Antibody variants against a Streptomyces peptidase M41 domain protein

The target was a peptidase M41 domain-containing protein from Streptomyces, and the sequence used may be just one domain of it. The site was mostly helical, formed by a helix near the N terminus and a helical stretch near the C terminus, with a short strand and some loop residues alongside.

Target sequence: MTRRLLAEHEAAHAVVAAHYGQTVDSIRVGQQQGETRYSGTATPREHAAISAAGDLFNRELGTVRYEDFGCGDLADIEREHGLHALWRANRDARAVLVGQRQLVLDLADRLMDTPVLQLG

The starting binder, an antibody Fv: VH: QVQLVQSGAEVKKPGASVKVSCKAFGYIFTNYAIHWVRQAPGQGLEWVGWIVPQFDLARYAQKFQGRVTMTRDTSISTAYMELSRLRSDDTAVYYCARTLGGGPNGGLDYWGQGTMVTVSS VL: DIQMTQSPSSVSASVGDRVTIACQASQSIGYNLNWYQQRPGKAPQLLIYKANTLQSGVPSRFSGSGSGTDFTLTINSLQPEDFATYYCQQDIGATLTFGGGTKLEIK

The predicted pose of the binder on its target:
């Protein structure tokens, strides 16, 4: 996964977490993997939407070509939570991210310059 | 109840800077974006920029790029707008306003009372 | 930037009249349009968001319609407190832009 693709992925997690009232504690973009840490009282459904946000943004809303990474998160969600939960998580994340696309891109830009953001 | 309270009126000379504050009450400050909007006497509304306090992330209208800085202090639930190299045509009422939702895109549902900034020689 | 054009710039009307105010975007903004009322000496107040959703506490005589590039604010049966300036505003772009305003004056 390219650094830009990863930055958009992690920024999308952070934006959806913040949308659900979570405190985003940190965002990290490494060479091959990233991490968004958040805390709060999110429901299981909200956690699922936050988890789906990264791949969904890369797939549907990002600036980097989708085929540059695999679909592992999609398969993992389906395996662990069932197809209905996966569909619902994607729908919930899409509803937030379509309206907040520019915020994700701006946050990703910052992560390209500052790969570790301590926020919380 | 939600309220935004702004700092008092300022009189400045051309070339100076001004910093306007906007203190939030009645909601979780980091959950909502803050916009700054100005209005020159007898004129319409002009968007200056926004800040998302959660991420300390701001975007400015191109007209103000390079002259405006938006910051916040989350410990006191306060947003700031600083405008430098003031000109007479910066004379306006400056408003802060909150979005309906958590991001910067949305209707502005609560507004501060406005801060008059007068720039004269 | 997405430019917003309001018309008319002013309108005179009587209490009880029906008034429409138009707003046009320079490109499609879907339903991402908001309407504000500003009384003299006061901050603006949100009336309508997402083109047609009334903000809490706004009287039902206000309505919004349209999508894409063409939008209308309608005020049915004007009341004395409705004489103010009205602004449209798009919120989908990277930047926000307001229309030039429409001043509604008593005849």
């Amino acid at each position: 996964m390219t650094r830009r693709l990863l930055a958009e992925h992690e920024a999308a997690h952070a934006v959806v977490a913040a949308h659900y009232g979570q405190t985003v504690d940190s965002i990290r973009v490494g060479q091959q993997q990233g991490e968004t840490r958040y805390s709060g009282t999110a429901t299981p459904r909200e956690h699922a939407a936050i988890s789906a946000a990264g791949d969904l943004f890369n797939r549907e809303l990002g600036t980097v070509r989708y085929e540059d990474f695999g679909c592992g998160d999609l398969a993992d969600i389906e395996r662990e939570h069932g197809l209905h939960a996966l569909w619902r998580a994607n729908r919930d994340a899409r509803a937030v991210l379509v309206g907040q696309r520019q915020l994700v891109l701006d946050l990703a830009d910052r992560l390209m310059d500052t790969p570790v953001l301590q926020l919380g | 109840q939600v309220q935004l309270v702004q700092s008092g009126a300022e009189v400045k000379k051309p070339g100076a800077s001004v910093k306007v504050s906007c203190k939030a009450f009645g909601y979780i400050f980091t959950n909502y974006a803050i916009h700054w909007v100005r209005q020159a006497p007898g004129q319409g509304l002009e968007w200056v920029g926004w800040i998302v306090p959660q991420f300390d992330l701001a975007r400015y209208a191109q007209k103000f790029q390079g002259r405006v800085t938006m910051t916040r202090d989350t410990s006191i639930s306060t947003a700031y707008m600083e405008l430098s190299r003031l000109r007479s045509d910066d004379t306006a009422v400056y408003y802060c306003a909150r979005t309906l939702g958590g991001g910067p895109n949305g209707g502005l549902d609560y507004w501060g009372q406005g801060t008059m900034v007068t720039v004269s020689s | 930037d997405i430019q917003m054009t309001q018309s008319p710039s002013s309108v005179s009307a009587s209490v009880g009249d029906r008034v429409t105010i138009a707003c046009q975007a320079s490109q499609s903004i879907g339903y991402n349009l908001n309407w504000y009322q500003q009384r003299p000496g006061k901050a603006p107040q949100l009336l309508i968001y997402k083109a047609n959703t009334l903000q809490s506490g706004v009287p039902s005589r206000f309505s919004g319609s349209g999508s894409g590039t063409d939008f209308t604010l309608t005020i049915n049966s004007l009341q004395p407190e409705d004489f103010a300036t009205y602004y449209c505003q798009q919120d989908i772009g990277a930047t926000l832009t307001f229309g030039g305003g429409t001043k509604l004056e008593i005849k």

The structures and all effects on binding came from computation, and none was measured. Numbering runs sequentially along each chain rather than by an antibody scheme. Binder residues are marked VH or VL, and the rest are the target's.

Round 1 tried VH W50R in CDR-H2, where the tryptophan grazed target L103 and D106. Computed binding went down, and the starting sequence remained the working design. The arginine did form a salt bridge with D106, but VH R59 already paired with that carboxylate, so another positive charge probably added too little to repay the loss of the aromatic ring.

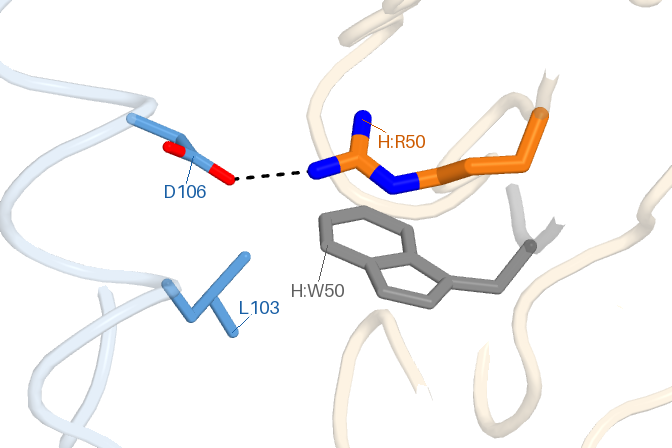
VH W50R beside target L103 and D106, with the old side chain in gray, the new one in orange and target residues in blue. The close-ups each come from a single predicted structure, whose polar contacts are dashed; the description keeps to bonds found in a majority of the models.

Round 2 combined VH F55L/P104N. The CDR-H2 phenylalanine sat in a hydrophobic pocket lined by target A14, V15, A18, V24, L103, L107 and L119, its backbone hydrogen-bonded to R110, while the CDR-H3 proline rested against L103. Predicted affinity decreased sharply, and the pair was dropped. The complex could not be modelled reliably, leaving no new contacts to read. Both edits plausibly took away nonpolar packing, but their shares could not be separated.

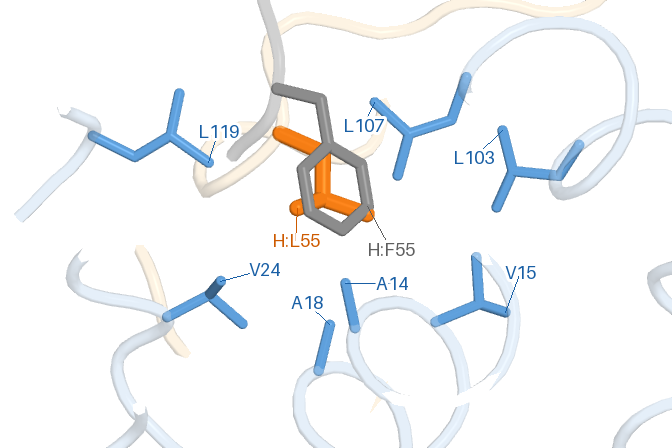
VH F55L among target A14, V15, A18, V24, L103, L107 and L119.

Round 3 introduced VH T30K/G102P, in CDR-H1 and CDR-H3 respectively, where neither residue had a lasting contact with the target. Computed binding went up, and this became the working design. The lysine hydrogen-bonded to T23 on the strand, and the proline lay against H19, perhaps also stiffening its loop. Either edit, or both, could have supplied the gain.

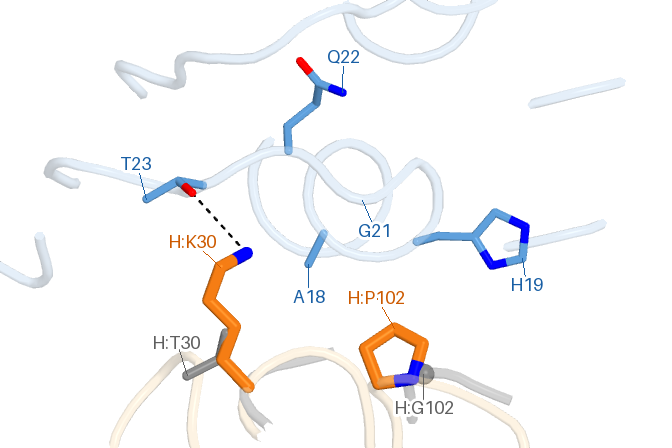
VH T30K/G102P with target A18, H19, G21, Q22 and T23.

In round 4 the edits were VH R59N/N105T. The CDR-H2 arginine leaned on Q102 and made the salt bridge to D106, and the CDR-H3 asparagine brushed G99 and Q100. The variant was expected to be a much weaker binder and was set aside. Neither replacement kept hold of the target. Losing the charge pair seems the likelier cause, although neither edit was tested alone.

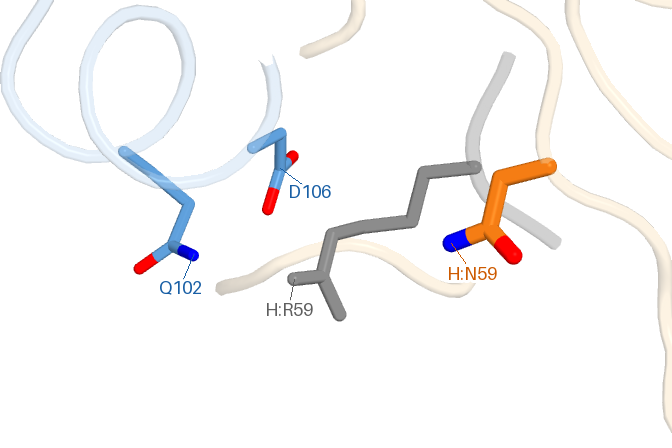
VH R59N with target Q102 and D106.

Round 5 paired VH F55Y/G103I, changing the phenylalanine in the pocket and a CDR-H3 glycine in light contact with Q100 and L103. Computed binding went far down, and neither edit was kept. No dependable bound structure emerged. A tyrosine hydroxyl would be costly to bury among nonpolar side chains, and a branched isoleucine might strain a loop shaped around glycine, so either could have been responsible.

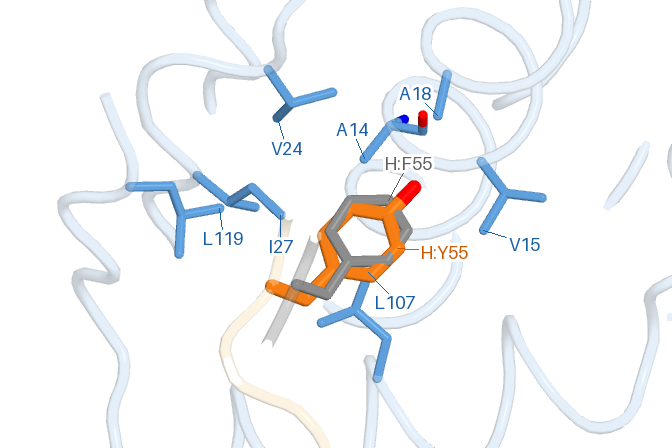
VH F55Y among target A14, V15, A18, V24, I27, L107 and L119.

Round 6 tested VH D109A, at a CDR-H3 aspartate that lay away from the target. Predicted affinity was essentially unchanged, and the working design kept the aspartate. The alanine made no contact either, which fitted the lack of effect.

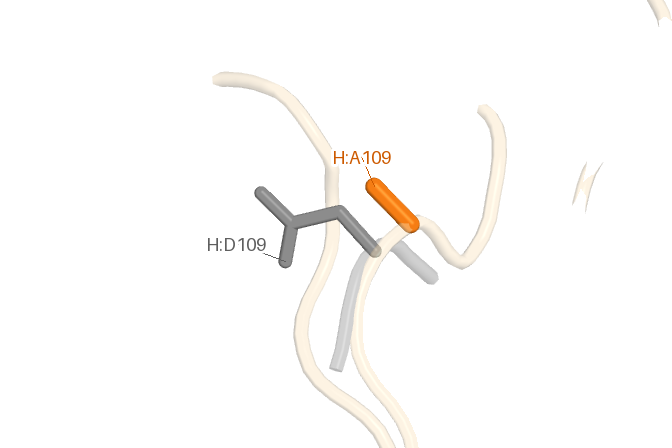
VH D109A, with no target residue near enough to draw.

Round 7 took up VH G103R, replacing the glycine that skimmed Q100 and L103. Predicted affinity decreased, so the glycine stayed. The arginine did settle against G99 and Q100, so the contacts alone did not explain the loss. With the earlier isoleucine variant, it suggested that this point in the loop favors glycine's small size or backbone freedom.

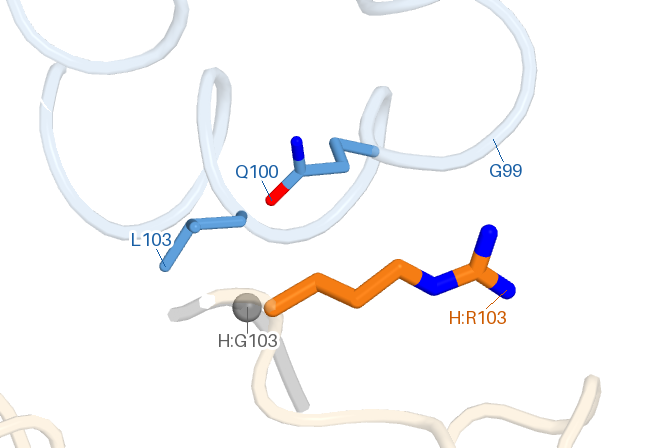
VH G103R near target G99, Q100 and L103.

Round 8 made the edit VH P102L, at the proline lying against H19. Computed binding held about level, and the proline was retained. The leucine reached A18 and L103 instead. Elsewhere, VH R59 gained a salt bridge to the target's D109, while VH F55 lost touch with L119. These gains and losses may simply have cancelled.

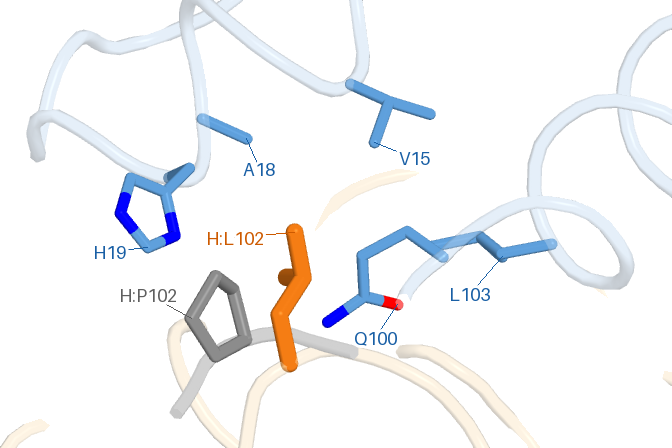
VH P102L with target V15, A18, H19, Q100 and L103.

Round 9 tried VH F55P, exchanging the residue that filled the pocket and bonded through its backbone to R110. The result was expected to be a far weaker binder and was discarded. It could not be placed on the target with any certainty. Proline's small ring would probably leave the pocket largely empty, and its constrained backbone might distort CDR-H2.

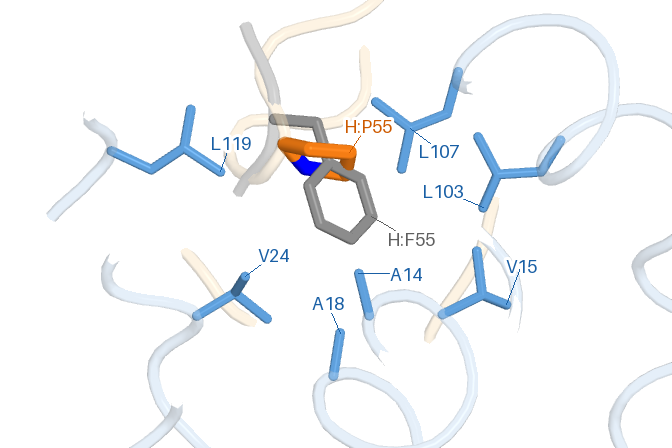
VH F55P among target A14, V15, A18, V24, L103, L107 and L119.

In round 10, VH F55W put a larger aromatic ring in place of the same pocket phenylalanine. Predicted affinity decreased steeply, and the edit was not kept. Tryptophan preserved the backbone bond to R110 and most pocket contacts, but it lost V15, and neighboring VH Q54 lost its hydrogen bond to the Q22 backbone. The indole was probably too bulky to seat the same way, suggesting that the pocket selects for shape as well as hydrophobicity.

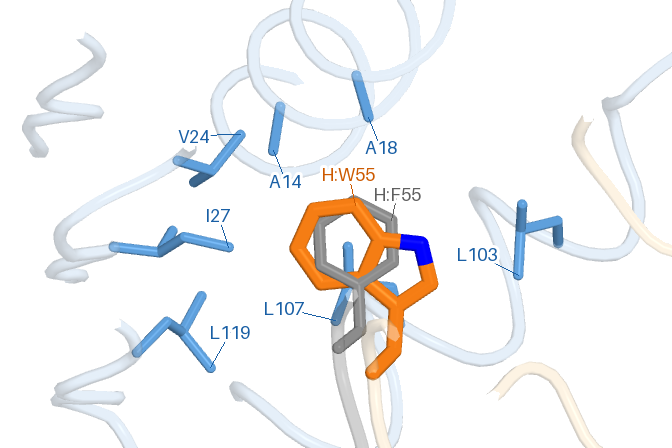
VH F55W among target A14, A18, V24, I27, L103, L107 and L119.

Round 11 turned to VH Q54Y, where the CDR-H2 glutamine touched A18 and hydrogen-bonded to the Q22 backbone. Computed binding went down, leaving the working design as it was. The tyrosine kept those interactions and added both packing against V24 and a bond to its backbone, but VH F55 lost its own contact with V24. The new ring may have gained its contacts at the phenylalanine's expense.

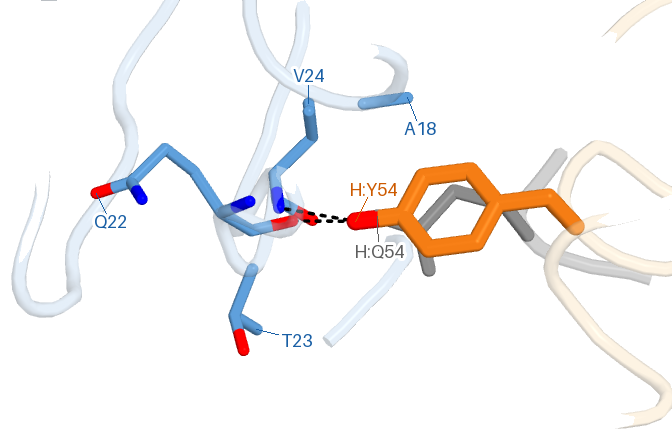
VH Q54Y with target A18, Q22, T23 and V24.

Round 12 introduced VH G107P, at a CDR-H3 glycine with no persistent target contact. Predicted affinity increased, and the edit joined the working design. The proline did not engage the target either, but the backbone of VH N105 now hydrogen-bonded to Q100. The effect was probably indirect, with proline holding the loop in a shape suited to the site.

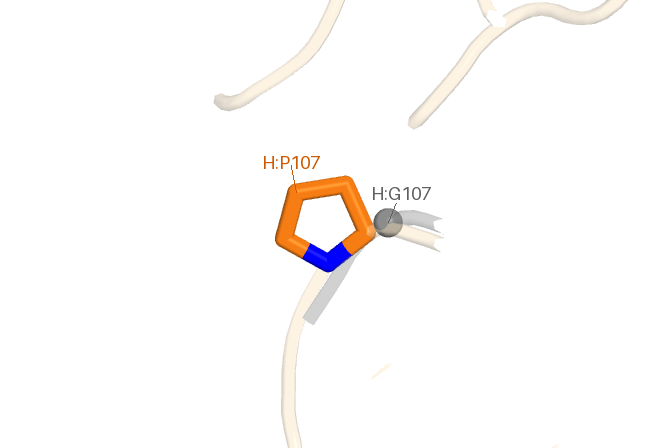
VH G107P, with no target residue close enough to show.

Round 13 revisited VH D109A, with the aspartate still clear of the target. This time the variant was expected to be a stronger binder, and it was carried forward. The alanine remained outside the interface, but VH Q54 now lay against V24 and hydrogen-bonded to its backbone, while VH L57 lost contact with R110. The only sequence difference from round 6 was the nearby VH P107, so the effect may depend on the loop's conformation, though the contacts did not show how it reached CDR-H2.

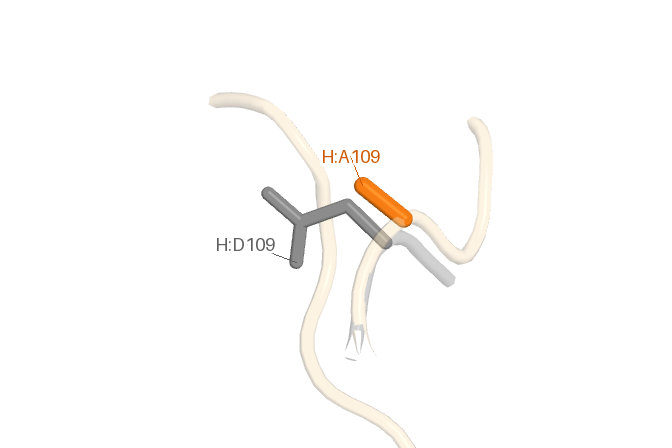
VH D109A, with no target residue within drawing range.

Round 14 tested VL A94H in CDR-L3, where the alanine sat against Q102. Computed binding went down heavily, and the alanine stayed. The histidine kept that contact and added a hydrogen bond to Q102. However, VH Q54 lost its packing and hydrogen bond with V24, and VH F55 lost L119, although VH L57 regained R110. The larger side chain may have nudged the Fv and loosened its fit around the pocket.

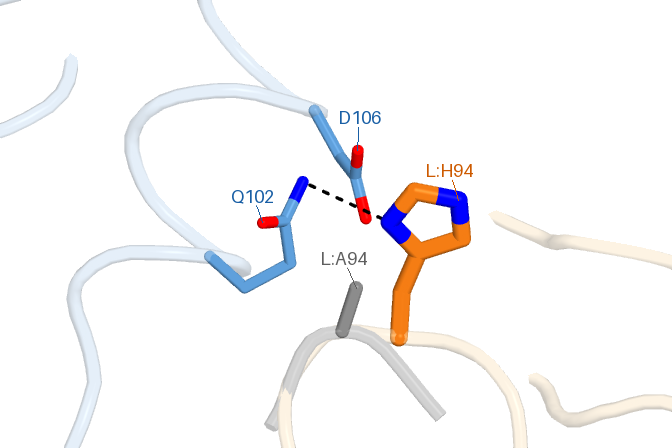
VL A94H with target Q102 and D106.

The best design overall was the one from round 13, carrying VH T30K/G102P/G107P/D109A with VL unchanged. It was expected to be a much stronger binder than the start, and its interface was predicted with confidence.

Its sequence: VH: QVQLVQSGAEVKKPGASVKVSCKAFGYIFKNYAIHWVRQAPGQGLEWVGWIVPQFDLARYAQKFQGRVTMTRDTSISTAYMELSRLRSDDTAVYYCARTLGPGPNGPLAYWGQGTMVTVSS VL: DIQMTQSPSSVSASVGDRVTIACQASQSIGYNLNWYQQRPGKAPQLLIYKANTLQSGVPSRFSGSGSGTDFTLTINSLQPEDFATYYCQQDIGATLTFGGGTKLEIK

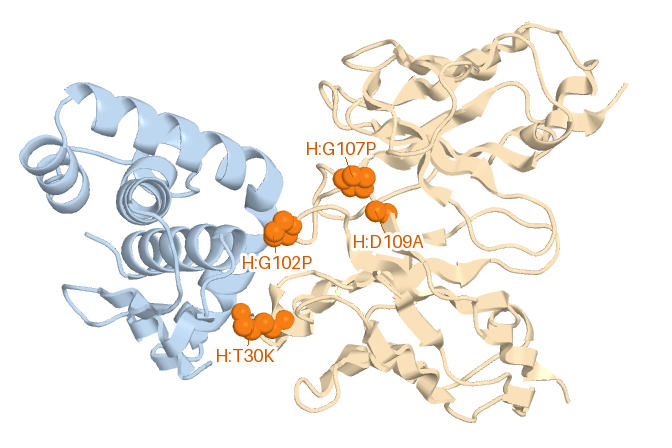
The whole final complex, with the target in pale blue, the binder in pale orange and side chains that differ from the start as orange spheres.

Taken together, the predictions favored an interface centered on phenylalanine at VH 55, filling the hydrophobic pocket between the target's helices. Proline and tryptophan were each strongly disfavored there, as were the paired edits containing leucine or tyrosine. Around it, they favored glutamine at VH 54 bonding to the Q22 and V24 backbone, arginine at VH 59 pairing with D106, and the nonpolar rings of VH W50 and VH P104 against L103. VH L57 against D106 and L107, and the VH D56 backbone bond to R110, completed the CDR-H2 contacts but were never varied.

At the rim, lysine at VH 30 and proline at VH 102 were favored as a pair, with leucine doing about as well at the latter. Away from the target, the predictions preferred proline at VH 107 and, in its presence, alanine at VH 109. They argued against enlarging VH G103, VH Q54 or VL A94, and against arginine at VH 50. At each of those positions a replacement made a new contact, yet computed binding went down.